Target, the MepB protein from Leptospira: MQKETSILNSLPGALTEVNVLFSENCNIEIKDYQIEKESLDYNAASFNLNKKQVIFRLAKITPKKTGMFVTLWKRNRNQITIPFHKDDNVDLVIVEVRKSDRIGYFVFNKEILIEKGIITSSKEGKRGFRIYPLWELPSNKQAIASQTWQSHYFFEHTKINKGDRSRLRELINIKKSDNKAKI

Starting design, a 67-residue minibinder: MMTREELEEKAYQVFVEYRGDYPAAKILAKEWVAELSDDEVEELSKSDEALLNAFEKAYFVIDDDDN

The two are predicted to dock like this:
Amino acid sequence: MQKETSILNSLPGALTEVNVLFSENCNIEIKDYQIEKESLDYNAASFNLNKKQVIFRLAKITPKKTGMFVTLWKRNRNQITIPFHKDDNVDLVIVEVRKSDRIGYFVFNKEILIEKGIITSSKEGKRGFRIYPLWELPSNKQAIASQTWQSHYFFEHTKINKGDRSRLRELINIKKSDNKAKI
Amino acid sequence: MMTREELEEKAYQVFVEYRGDYPAAKILAKEWVAELSDDEVEELSKSDEALLNAFEKAYFVIDDDDN
């Protein structure tokens, strides 16, 4: 029997878990991935998901401060880092966070990142920001406010209930199938 | 007063001290300091706290410190 090529054999290990999130809850698969060569530590990948262009990043632990840190930049023609821009071909930014054996994903749309000053629109964006998965316990007001708005985009792997699945599908703009296929 | 190269290294070291080792910060500190005026280099050479705050405010969306 010939060696079977499958979606799992074609994905790098760094994308296996995030692909499971979408295959199990949304019945879609990652396509057309590219791995960032400069450093996997902060520019992990880009890929297509349900016709959406995705930028994928790994968050980093900041041991002296609550929450985690993620970088989000591109390079201009002169190889200088710049923030992403509202007109870039980017629909979603997905950030993986880990603590021990817990894995979580933030699935940000472009619109919220523009609103929060991360992606450039009328005001220049930023090259990184702090994120707070639900297992983090910030104590200052700004960090709590950040965790609050970010929580709407957060999904903990292995703890996806029916409401979470609906919310995830909505964020990636998957319309529910009509049940008219009977008879 | 520090040279630009010294300030770049200091910005990275202060970031590591207060935020943890984040290799991307070294790249960003170099690019950020290159955009500073000579007056800004002189002023930011005087205080580690001022240096960290200016660097983070320029390139990151961050919250106030917890502790």
């Amino acid at each position: 029997m010939q060696k079977e090529t499958s979606i799992l054999n074609s994905l790098p290990g760094a994308l296996t878990e995030v692909n499971v999130l979408f295959s199990e809850n949304c019945n879609i698969e990652i396509k057309d991935y590219q791995i960032e060569k400069e450093s996997l530590d902060y520019n992990a990948a880009s890929f297509n998901l349900n016709k959406k262009q995705v930028i994928f990043r790994l968050a980093k632990i900041t041991p002296k401060k609550t929450g985690m840190f993620v970088t989000l930049w591109k390079r201009n023609r002169n190889q200088i880092t710049i923030p992403f821009h509202k007109d870039d071909n980017v629909d979603l930014v997905i950030v993986e966070v880990r603590k021990s054996d817990r894995i979580g994903y933030f699935v940000f749309n472009k619109e919220i990142l523009i609103e929060k000053g991360i992606i450039t629109s009328s005001k220049e964006g930023k090259r990184g920001f702090r994120i707070y998965p639900l297992w983090e316990l910030p104590s200052n007001k700004q960090a709590i406010a950040s965790q609050t708005w970010q929580s709407h985009y957060f999904f903990e792997h292995t703890k996806i209930n029916k409401g979470d699945r609906s919310r995830l599908r909505e964020l990636i703009n998957i319309k529910k199938s009509d049940n008219k296929a009977k008879i | 007063m520090m040279t630009r190269e010294e300030l770049e290294e200091k910005a990275y070291q202060v970031f590591v001290e207060y935020r943890g080792d984040y290799p991307a910060a070294k790249i960003l500190a170099k690019e950020w300091v290159a955009e500073l005026s000579d007056d800004e280099v002189e002023e930011l050479s005087k205080s580690d706290e001022a240096l960290l705050n200016a660097f983070e405010k320029a390139y990151f969306v961050i919250d106030d410190d917890d502790n």

The site on MepB combined strand residues, including Phe69, Thr71, Thr81 and Gly128 to Arg130, with loops carrying aromatic side chains (Tyr42, Trp73, Tyr132) and many basic ones (Lys60, Lys64, Lys65, Lys126, Arg127). Each candidate was made from the working design, the best binder so far, and compared with it. All structures and outcomes here were predicted by computation, and none was checked by experiment.

## Candidate 1

Glu31→Asn and Asp66→Ser came together. Glu31, in helix 2, had salt-bridged to target Arg75, packed against Ile80 and hydrogen-bonded to Thr81, while loop residue Asp66 only grazed the target. The pair was predicted to bind worse and was dropped. No reliable pose emerged, although Glu31 had more to lose.

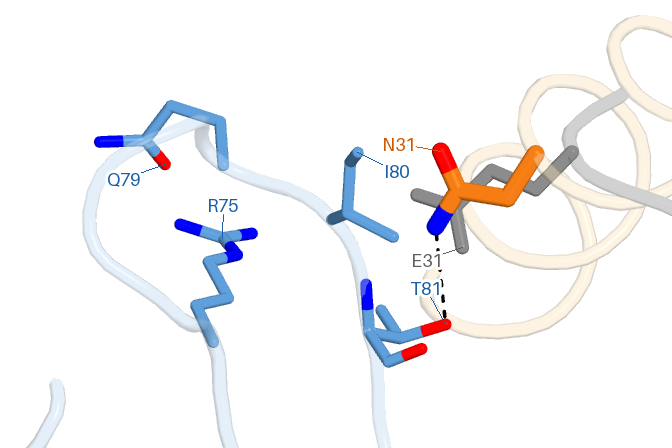
Glu31→Asn, with the old side chain in gray, the new in orange, and target Arg75, Ile80 and Thr81 in blue. Only one of the repeated predictions is pictured each time, with dashes for its possible hydrogen bonds; the text follows the consensus of the predictions, so the two can differ.

## Candidate 2

Leu28→Tyr changed a helix 2 residue resting against target Trp73 and Thr81. It was predicted to be damaging, so leucine stayed. The binder could not be placed with confidence; the ring may have been too bulky.

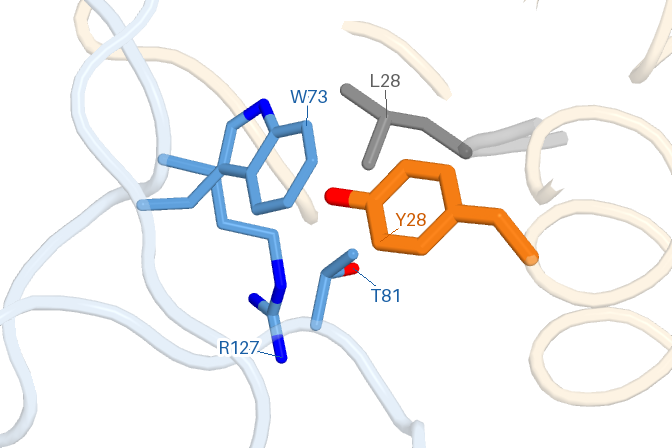
Leu28→Tyr beside target Trp73, Thr81 and Arg127.

## Candidate 3

Arg19→Tyr replaced a positive side chain in helix 1 that lay against the target's equally positive Lys65. Predicted to bind far better, this became the working design. The tyrosine packed against target Lys65 and Phe69, and binder Tyr18 gained a backbone hydrogen bond with target Lys64. Relieved repulsion and added packing probably both helped.

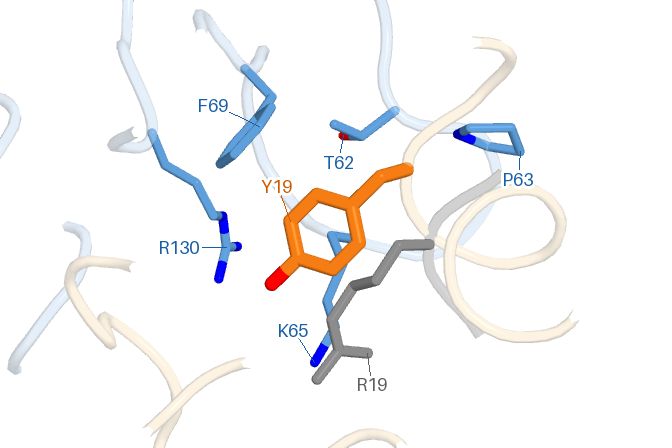
Arg19→Tyr among target Thr62, Lys65 and Phe69.

## Candidate 4

Ala24→Asp put a charge where helix 2 touched target Trp73. The mutation was expected to reduce affinity sharply and was set aside. Although the aspartate salt-bridged to target Arg75, helix 1 lost contacts with target Lys64, Lys65 and Phe69, which may have outweighed the gain.

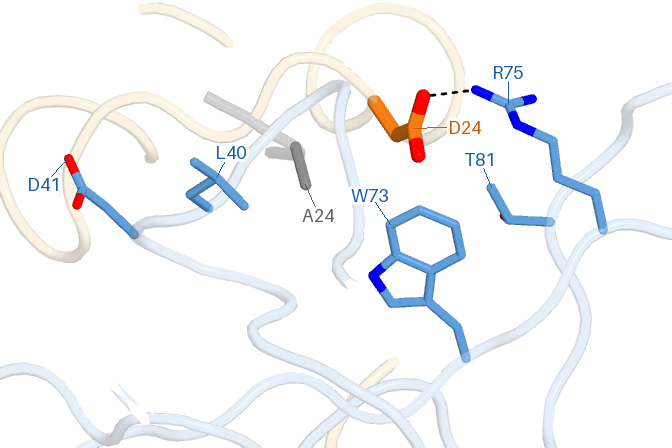
Ala24→Asp near target Trp73, Arg75 and Thr81.

## Candidate 5

Tyr59→Asp altered a helix 4 residue that packed against target Arg127 and paired with its backbone. It was predicted to destabilize the complex severely, and tyrosine was retained. The aspartate salt-bridged to target Lys126 in a shifted pose, suggesting that the ring had helped hold the binder in register.

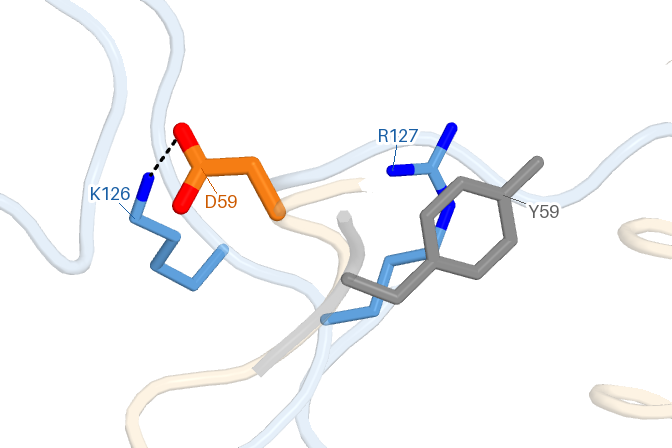
Tyr59→Asp with target Lys126 and Arg127.

## Candidate 6

Lys57→Asp reversed a helix 4 charge whose backbone hydrogen-bonded to target Lys126. The candidate was predicted to bind worse and was discarded. That bond survived, but binder Asp64 lost salt bridges to target Lys65 and Arg130, so the cost may have been indirect.

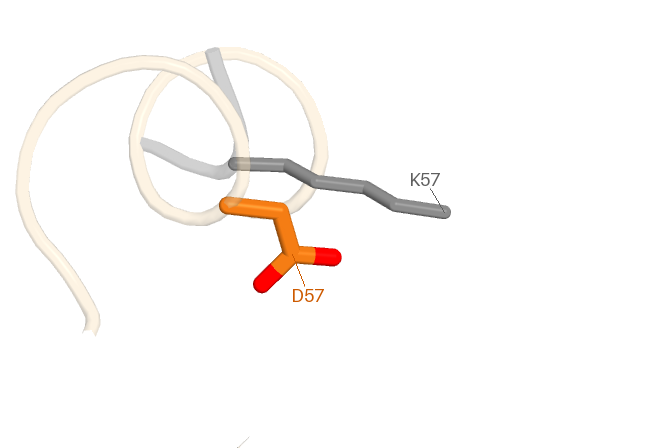
Lys57→Asp, with no target residue near enough to draw.

## Candidate 7

Tyr18→Asp was paired with Ala24→Asp. Tyr18, in helix 1, had contacted target Lys64 and Lys65, and Ala24 target Trp73. Predicted to bind much worse, the pair was rejected. The pose shifted, with Asp18 salt-bridging to target Lys64 and Asp24 hydrogen-bonding to target Thr81. Given candidate 4, Asp24 could have sufficed to cause the loss.

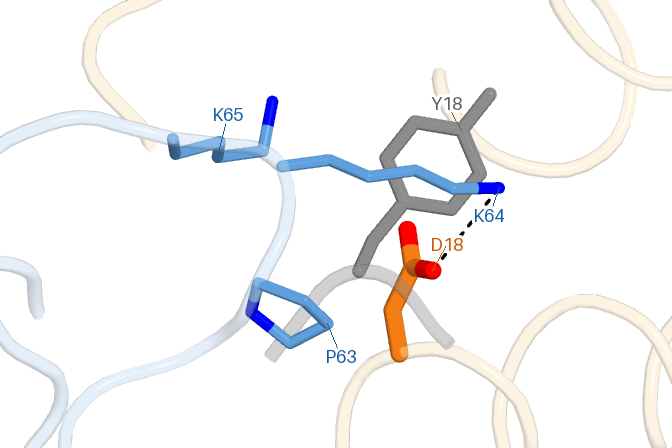
Tyr18→Asp beside target Pro63, Lys64 and Lys65.

## Candidate 8

Tyr18→Ser removed the ring from target Lys64 and Lys65, while Glu31→Asp shortened the acid at target Ile80 and Thr81. Together they were predicted to be tolerated, without a gain, and the working design stood. Ser18 made little contact, but Asp31 kept the hydrogen bonds to target Thr81, suggesting that a shorter acid sufficed.

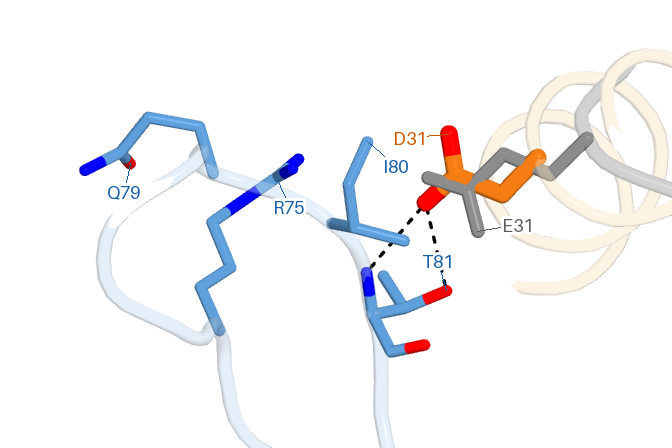
Glu31→Asp near target Arg75, Ile80 and Thr81.

## Candidate 9

Tyr19→Met swapped the ring lying against target Lys65 and Phe69 for a flexible chain. This was expected to reduce affinity, so tyrosine remained. Methionine reached the same target residues plus Thr62, but a rigid ring perhaps filled the space better.

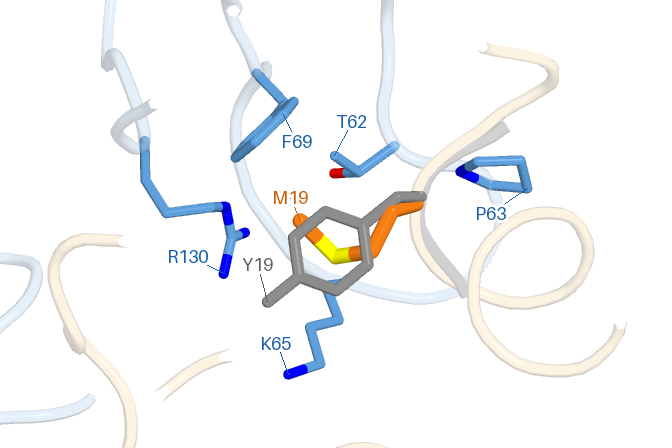
Tyr19→Met among target Thr62, Lys65 and Phe69.

## Candidate 10

Tyr18→Asp and Glu31→Asp revisited the positions facing the target's Lys64 loop and Thr81 strand. Predicted binding was essentially unchanged, and neither was adopted. Asp18 lay against target Lys65, and Asp31 again hydrogen-bonded to target Thr81. The ring at binder position 18 appeared dispensable.

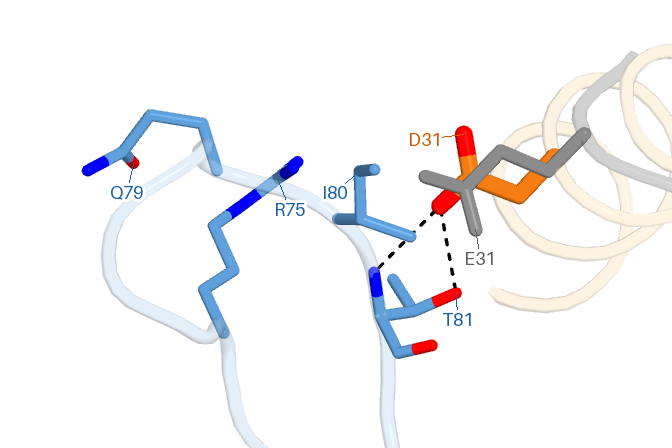
Glu31→Asp with target Arg75, Gln79, Ile80 and Thr81.

## Candidate 11

Tyr19→Ser accompanied Asp63→Tyr. Tyr19 had covered target Lys65 and Phe69, while loop residue Asp63 hydrogen-bonded to target Tyr132 and Ser146. The combination was predicted to be highly damaging and was dropped. In a shifted pose, Ser19 still touched target Phe69, and Tyr63 moved to target Phe69, Arg127 and Gly128. Either mutation could have been responsible.

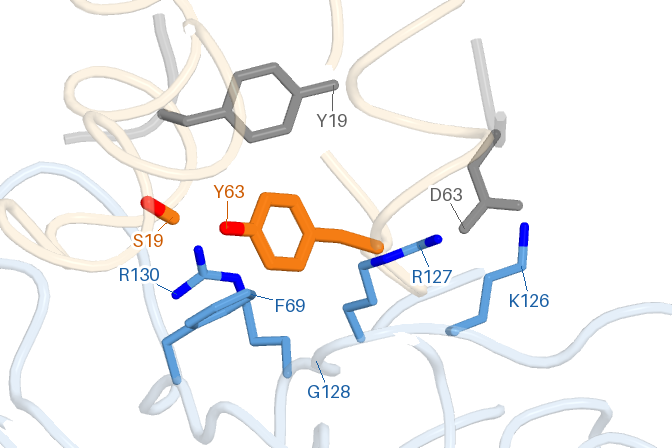
Asp63→Tyr and Tyr19→Ser near target Phe69, Arg127 and Gly128, with the old binder overlaid on the new pose.

## Candidate 12

Tyr22→Ser was combined with Ala24→Asp. Loop residue Tyr22 had packed against target Lys60, Phe69 and Thr71, and Ala24 against target Trp73. The pair was predicted to stabilize the complex, and both entered the working design. Ser22 hydrogen-bonded to target Tyr42, and Asp24 to target Ser39, Thr71 and Trp73, despite the target's nearby Asp41. Since Asp24 alone had fared badly, removing the ring plausibly opened this polar niche to it. Ser22 was never tried alone.

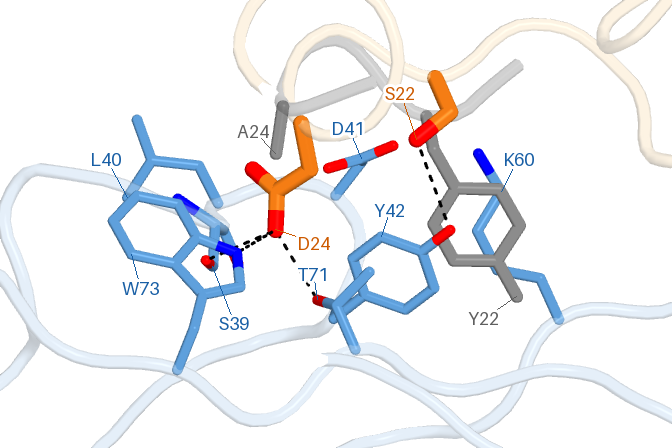
Tyr22→Ser and Ala24→Asp among target Ser39, Tyr42, Thr71 and Trp73.

## Candidate 13

Asp21→Pro changed a loop residue whose backbone hydrogen-bonded to target Lys60. It was predicted to be neutral and was not kept. The bond persisted, presumably because it did not depend on the side chain.

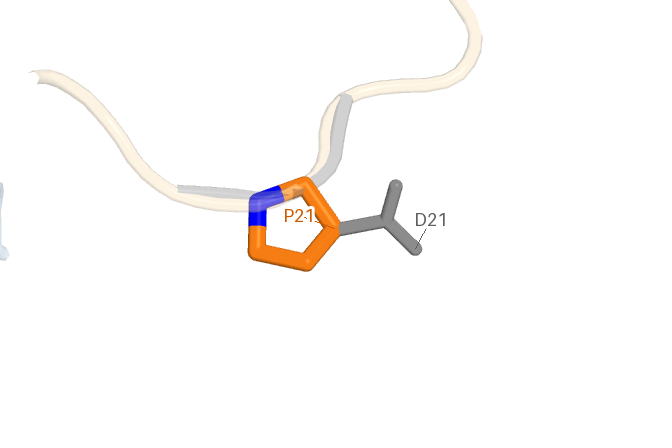
Asp21→Pro, with no target residue close enough to show.

## Candidate 14

Phe60→Gln replaced a loop aromatic nestled against target Phe69, Arg127 and Gly128. Binding was predicted to be far worse, and phenylalanine stayed. Glutamine touched only target Lys126, so lost hydrophobic packing was the likely cause.

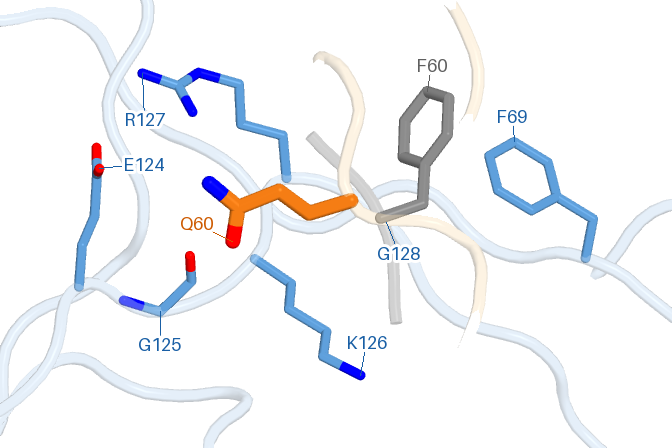
Phe60→Gln near target Phe69, Lys126, Arg127 and Gly128.

## Candidate 15

Ser22→Lys lengthened the residue hydrogen-bonded to target Tyr42. Predicted to destabilize the complex, it was left out. The lysine lay against target Lys60, and binder Asp24 lost contacts with target Ser39. Added bulk or positive charge may have disturbed the niche.

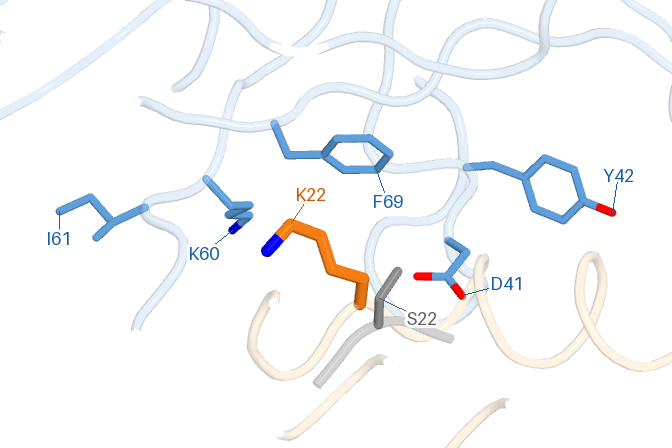
Ser22→Lys beside target Tyr42, Lys60 and Phe69.

## Candidate 16

Asp21→Pro returned with Val61→Ile. Asp21 had bonded through its backbone to target Lys60; loop residue Val61 had packed against target Lys126 and Phe129 and paired with the Gly128 backbone. Affinity was expected to stay about the same, and neither was carried forward. Those contacts held, and Ile61 added a backbone bond to target Arg130 without evident benefit.

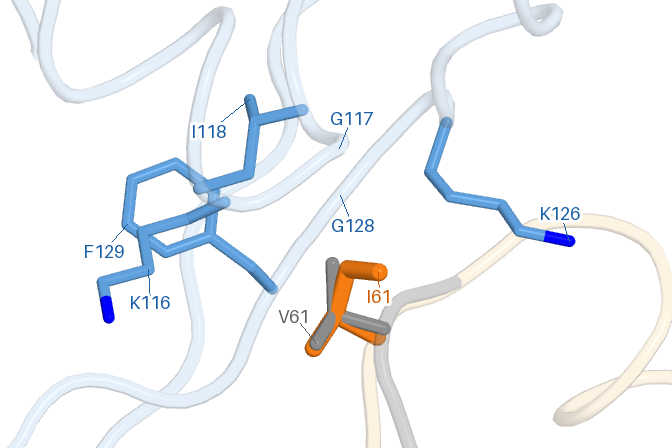
Val61→Ile with target Lys126, Gly128 and Phe129.

## The final design

The best design came from candidate 12. It carried Arg19→Tyr, Tyr22→Ser and Ala24→Asp, had a confidently modelled interface, and was predicted to bind far better than the start.

Final sequence: MMTREELEEKAYQVFVEYYGDSPDAKILAKEWVAELSDDEVEELSKSDEALLNAFEKAYFVIDDDDN

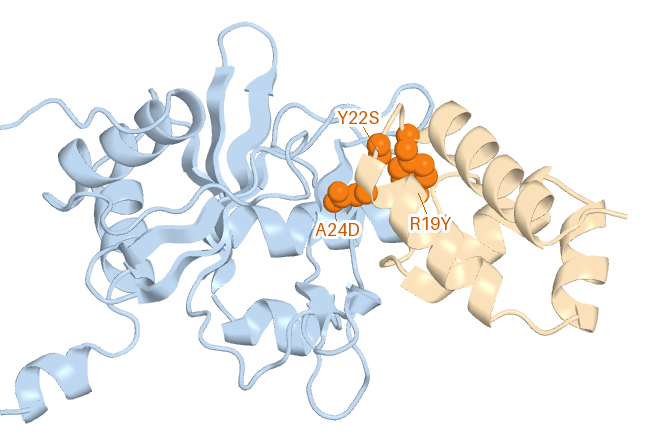
The final complex, with the target in pale blue, the binder in pale orange and the mutated side chains as orange spheres.

The predictions favored aromatic rings at binder positions 19, 59 and 60, against target Lys65, Phe69 and Arg127. They also favored a small polar Ser22 together with Asp24, and leucine over tyrosine at 28. An acid of either length appeared to serve at binder position 31, and Asp63 seemed worth keeping, though both were changed only alongside other mutations. Binder positions 18, 21 and 61 accepted the substitutions tried in otherwise compatible designs.

The predictions argued against positive side chains at binder positions 19 and 22, next to target lysines, and against Asp24 while Tyr22 remained. Although the site was basic, they also disfavored acids at binder positions 57 and 59: a new salt bridge did not appear to repay lost packing.